A binder for this site on shikimate kinase from Bacteroidota faces a mixed chemical problem. Phenylalanines and leucines lie among acidic and basic side chains, so covering the nonpolar surface risks burying a charge without a partner. The binder is a 118-residue nanobody. All structures and outcomes here are computed predictions, and none is a laboratory measurement.

Target sequence: MRIFLLGYMGTGKTYWGKLWAARHGMDFFDLDHEIERNAGMTIREMFEKHGESFFREKEKEALYQFKNKNDFILSTGGGTPCFFDNMQWMNDNGITIYLNTSVQVLAERLTKEKDHRPLIKNLTNEELIPFIENNINKRNKFYIQSGVILNTETIAEDTFEQIMRKYV

Starting nanobody: EVQLVESGGGLVQAGGSLRLSCAASGSDFGENLNRWYRQAPGKQRELVASITVNGSTRYVDSVKGRFTISRDNAENTLYLQMNSLKPEDTAVYYCWDLGNTDYGIEYWGQGTQVTVSS

In silico complex, binder last:
């Protein structure tokens, strides 16, 4: 079984992904980590030295290597579904789960994490909310193509088991 | 890659005006957040003004009512209109762009000198 977690930063992809993987004897992977491992450099270095197109090619390559794996939950980057055929590839090769969190809750979480996130450490709440909204709005047409859409505020103890039963 | 090039700095008498421009080349300019920063001699770099994707603006108190940030997305250009300039405004002014939101990729210009004489 292959599970792909989609959503913006702060939606809990790592938290839920690790929890569900441990509970069900599955491997957990972070696509950003796999990209960096494959390229031998950080994502920041890729953008600075080679630009976004290079990074997006490396992202596609790392994602498609998962065709050779099974029994995993993969946390994808917030932009991963938006490039190449990545969204369709994930839908063809496993179960896509969009973790949908309200903009208000995301802003609250990201404000608390500011010192650990270079992107947002100096953003005010007035700057952060339009930033989150704009990025989600641009990506929504890809996220809604997910096989499963979860409202993260209402995840129940058996939510993941119900999803797994649907796909056997 | 994004390149940011500031222009419009120079020497001006107190009470005068300058308009700074920041021309961007590359993709994604103005899609998230843009700012002007400044650094006076012997001081740390400080935020001057911000403009969001939706056009909302914020200013440091020392420049409110005197400076105006604006952005022309069609021309990929950020502006800072500086009026009623004071000697305390003397600094190198930097253009800043939040280039990629997922990974915190920031782009900086090389700066333009603004000198305000008494």

Numbering is sequential along each chain and follows no antibody scheme. At the start, the nanobody's CDR3 reaches target F47, F131 and R139, while its CDR1 forms salt bridges with target E127 and K138.

The first mutant combines V53P and R58I in CDR2, and the pair is predicted to stabilize binding. Proline keeps valine's contact with target N134. Where arginine only grazed target T124, isoleucine lies against target E126 and E127, and binder T52 gains contact with target P130. Closer packing along this helix may explain the gain, though neither mutation is isolated. Both carry forward into the running best.

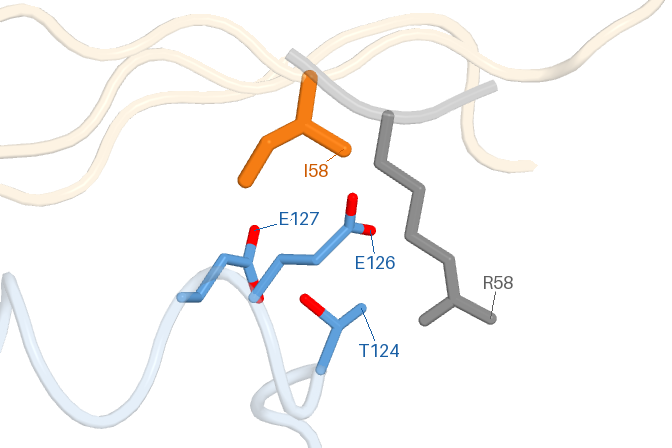
R58I beside target T124, E126 and E127, with the old side chain gray, the new one orange and target residues blue. The close-ups each come from a single predicted structure, whose polar contacts are dashed; the text follows the consensus of the predictions, so the two can differ.

With E31D in CDR1, the binder likely ranks alongside the running best, which is retained. Glutamate forms a salt bridge with target K138. The shorter aspartate simply rests against that lysine and makes a backbone hydrogen bond to target N134, apparently an even trade.

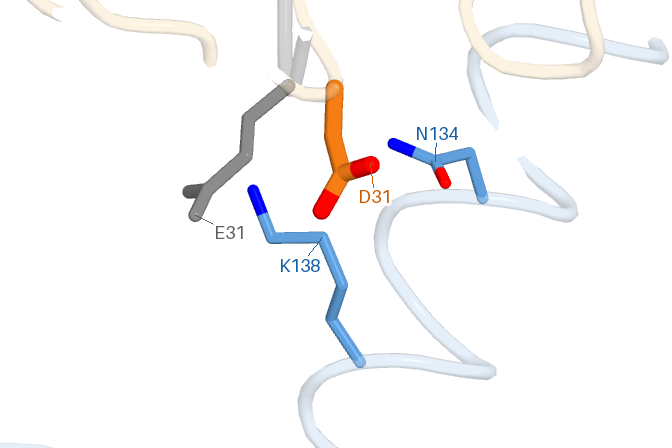
E31D with target N134 and K138.

Predicted affinity after E31D, R35I and Y103R stands far below that of the running best. No reliable bound arrangement emerges, so only the old contacts inform. Binder R35 pairs with target E127 and hydrogen-bonds to the backbone of target N122, which an isoleucine side chain cannot do. Binder Y103, in CDR3, sits among target I43, F47 and F55, a nonpolar setting for arginine. Since E31D alone is neutral, suspicion falls on either or both of the others.

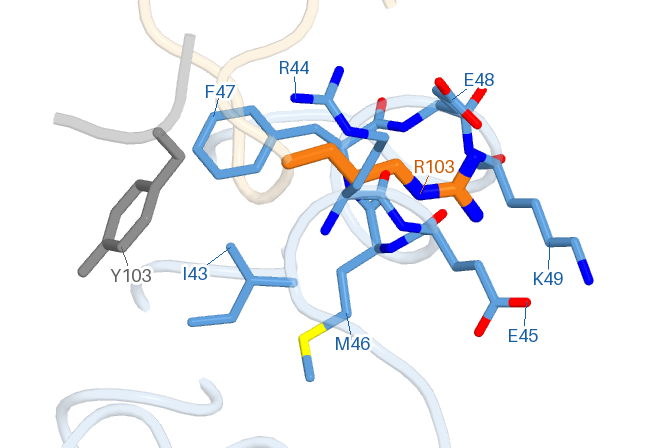
Y103R laid onto the earlier design's pose, near target I43, R44, F47 and E48.

Consider N100S in CDR3. Relative to the running best, predicted affinity is lowered. Asparagine and serine both touch target F47, so the contacts do not explain the loss.

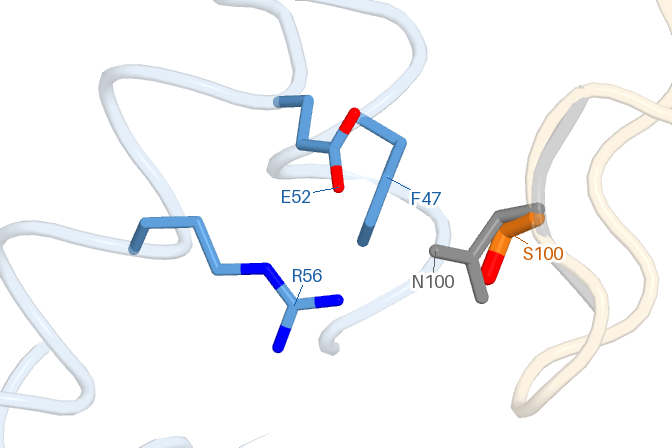
N100S with target F47, E52 and R56.

The CDR1 mutation L33F is predicted to destabilize binding. Phenylalanine keeps leucine's contact with target E127 and also reaches target F131. The rigid ring may fit less well here despite covering more of the target.

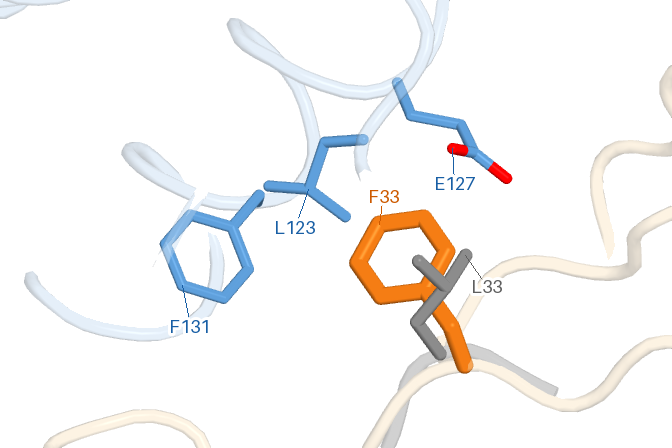
L33F with target L123, E127 and F131.

With N54S in CDR2, the binder likely ranks below the running best. Asparagine brushes target P130, whereas serine makes no lasting contact, and binder T52 loses P130 as well. The asparagine may help hold the loop against this helix.

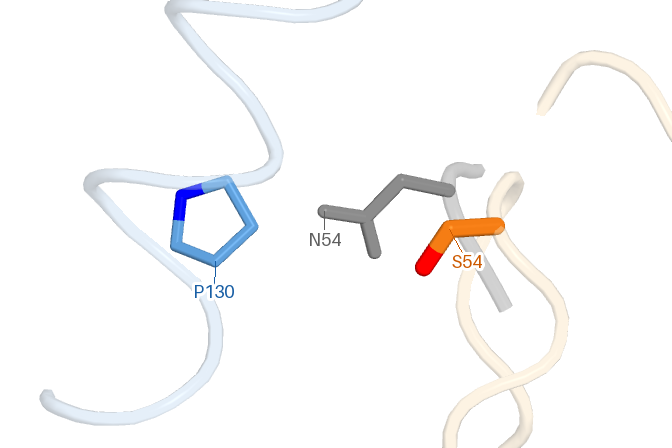
N54S near target P130.

Modelled affinity after E31D and N100S together stands below that of the running best. Aspartate here keeps the salt bridge to target K138 and adds a backbone hydrogen bond to it, while serine still touches target F47. The result matches the single mutants, pointing to N100S as the liability.

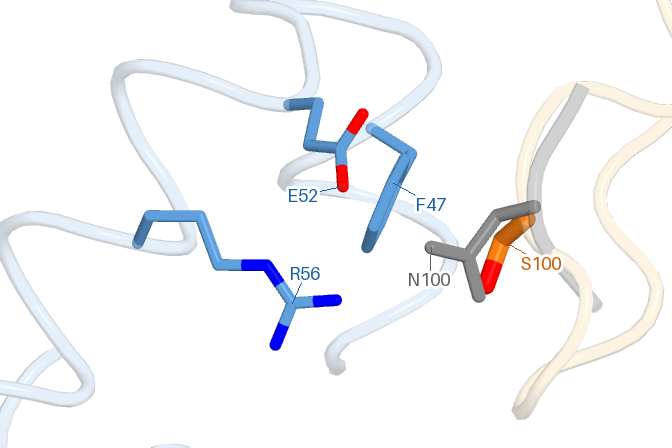
N100S, from the double mutant, with target F47, E52 and R56.

Consider E31D and N32D in CDR1 with G104L in CDR3. Predicted affinity is raised. Binder D31 keeps the salt bridge to target K138 and also engages target N134, while binder position 32 has no persistent contact before or after. Glycine 104 offered only a backbone hydrogen bond to target R44, but leucine reaches target M9, L119, I120 and F131. Filling this hydrophobic patch is the most plausible source of the gain, although G104L is not tested alone. All three mutations join the running best.

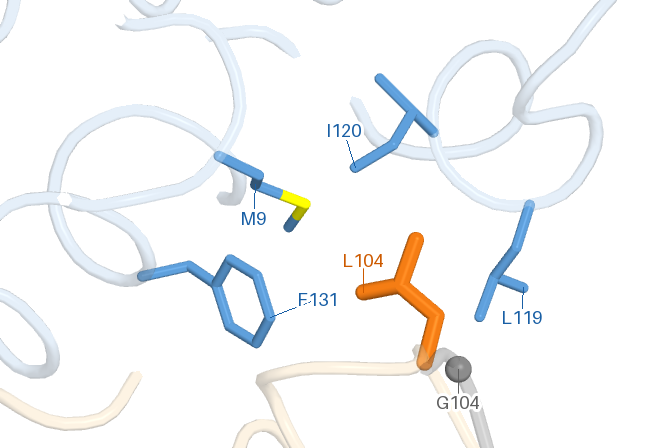
G104L with target M9, L119, I120 and F131.

I58L is computed to be neutral for binding and is not adopted. Both isomers lie against target E126 and E127, suggesting that the position of the branch matters little on this surface.

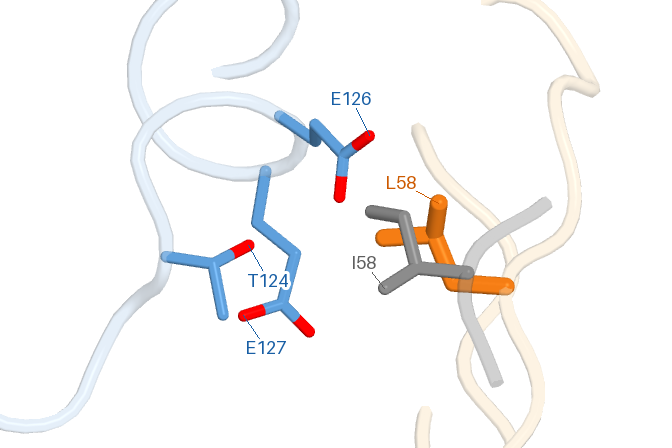
I58L with target T124, E126 and E127.

With L98I and Y103S in CDR3, the binder likely ranks below the running best. Isoleucine 98 adds target L119 and L123 to leucine's contact with target F131. Serine 103 keeps only target F47, giving up tyrosine's hydrogen bond to target D32 and its contacts with target I43 and F55. Binder L104 also leaves target M9. Loss of the ring and its far-reaching hydroxyl is the likelier cause, though the mutations are not separated.

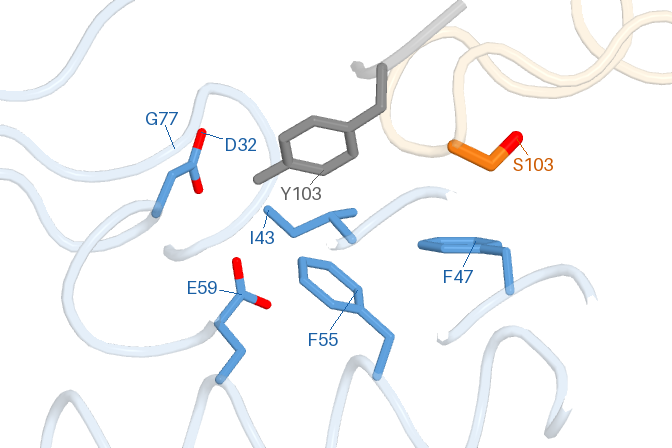
Y103S with target D32, I43, F47 and F55.

Predicted affinity after N100Y stands level with that of the running best, which is unchanged. Asparagine touches target F47, whereas tyrosine lies against target N135 and K138. Binder D102 gains target Y8 but loses a hydrogen bond to the backbone of target G79. The loop seems to exchange one set of contacts for another of similar worth.

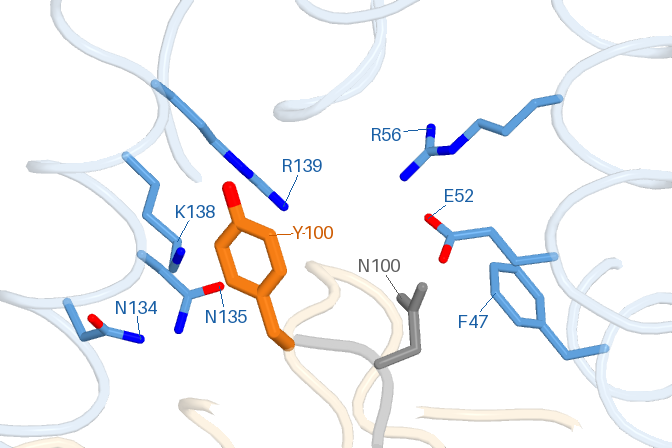
N100Y with target F47, N135 and K138.

Consider G99M in CDR3. Relative to the running best, predicted affinity is raised. Glycine makes no stable contact, while methionine lays a flexible nonpolar chain against target F47. Binder L33 gains target F131 and binder L104 gains target R117. Binder N100 now lies by target F131 and hydrogen-bonds to target N135, so the benefit may reflect a resettled loop as well as the new side chain. G99M is carried forward.

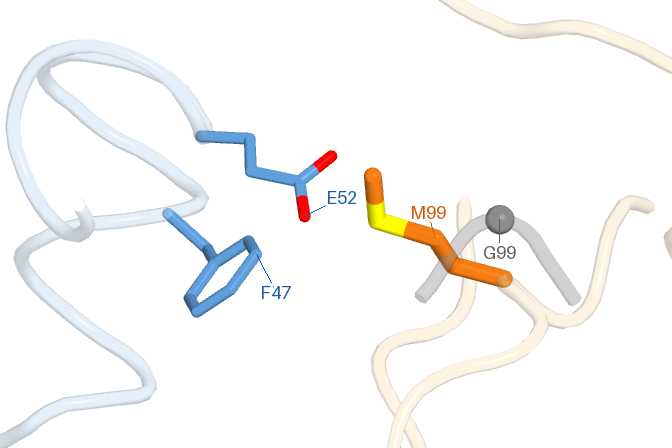
G99M with target F47 and E52.

The CDR3 pair N100Y and D102T is predicted to destabilize binding. Tyrosine 100 gives up asparagine's hydrogen bonds to target N135 and moves against target M9, G78 and R139, where binder D102 sat. Threonine 102 touches target F55 and lacks aspartate's salt bridge to R139. Binder M99 also loses target F47, and binder Y103 loses target D32. Removing the charge is a plausible cause, but N100Y was neutral only before M99 was present and may share the blame.

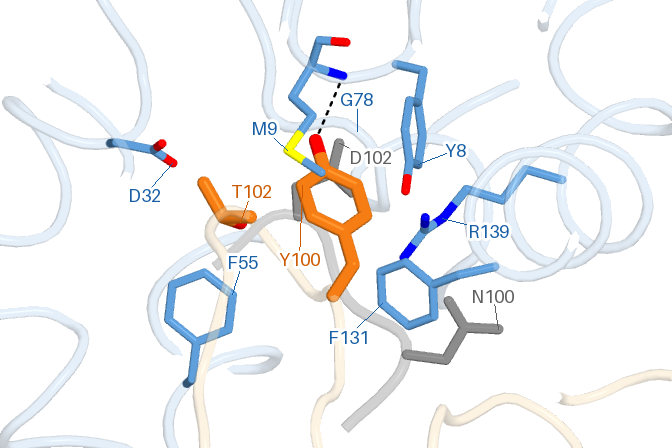
N100Y and D102T with target M9, F55, G78, F131 and R139.

With D31E, which restores the starting residue, the binder likely ranks alongside the running best, and D31 stays. Either acid forms the salt bridge with target K138, so chain length appears unimportant here.

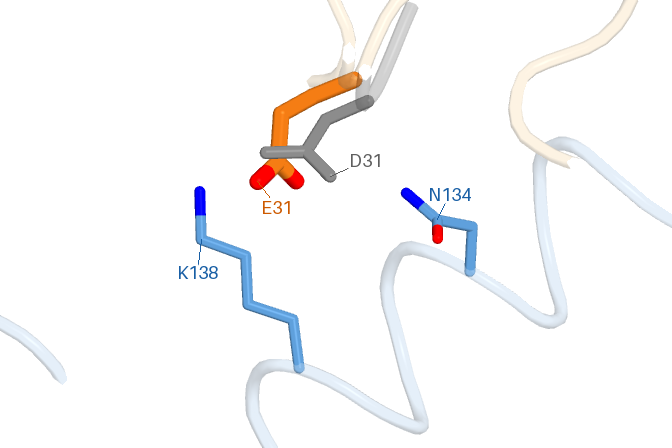
D31E with target N134 and K138.

Expected affinity after S50I in CDR2 and L98E in CDR3 stands far below that of the running best, and the binder finds no dependable placement. An isoleucine side chain cannot replace the hydrogen bond from binder S50 to target E127. Glutamate would put a charge where binder L98 meets the nonpolar target L119, L123 and F131. Either could account for the loss.

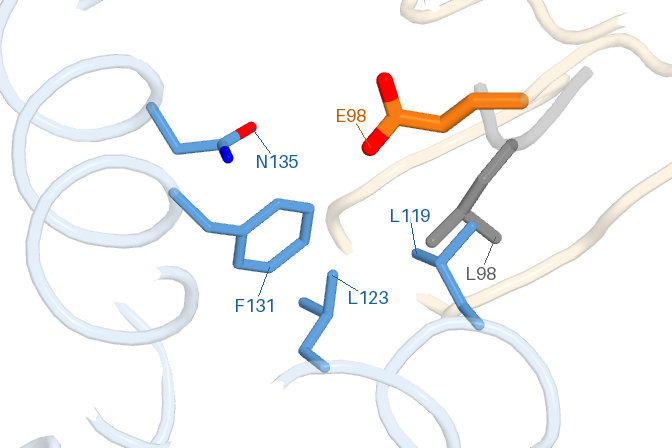
L98E with target L119, L123, F131 and N135.

The best design overall is the G99M mutant, which differs from the start by E31D, N32D, V53P, R58I, G99M and G104L. It is predicted to bind far better than the starting nanobody, with a confidently modelled interface.

Final sequence: EVQLVESGGGLVQAGGSLRLSCAASGSDFGDDLNRWYRQAPGKQRELVASITPNGSTIYVDSVKGRFTISRDNAENTLYLQMNSLKPEDTAVYYCWDLMNTDYLIEYWGQGTQVTVSS

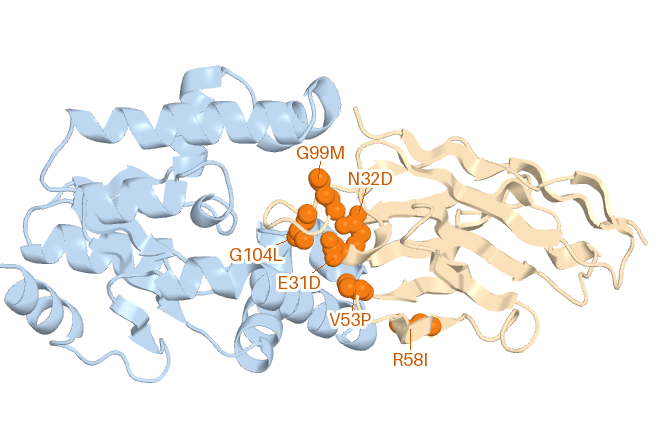
The final complex, with the target pale blue, the binder pale orange and side chains that differ from the start as orange spheres.

The predictions favor a CDR3 that covers the target's nonpolar surface: leucines at binder positions 98 and 104 around target F131, methionine at 99 against target F47, and tyrosine at 103 spanning target I43, F47 and F55 while hydrogen-bonding to target D32. In CDR2, they favor proline at 53 together with isoleucine or leucine at 58. They also favor matching the target's charges, with binder R35 and S50 at target E127, binder D102 at target R139, and either acid at binder position 31 for target K138.

On the binder, the predictions disfavor phenylalanine at 33 and serine in place of asparagine at 54 or 100. Judging from combined mutations only, they also argue against placing a charge at 98 or 103, shrinking Y103, or removing the polar partners at 35, 50 and 102.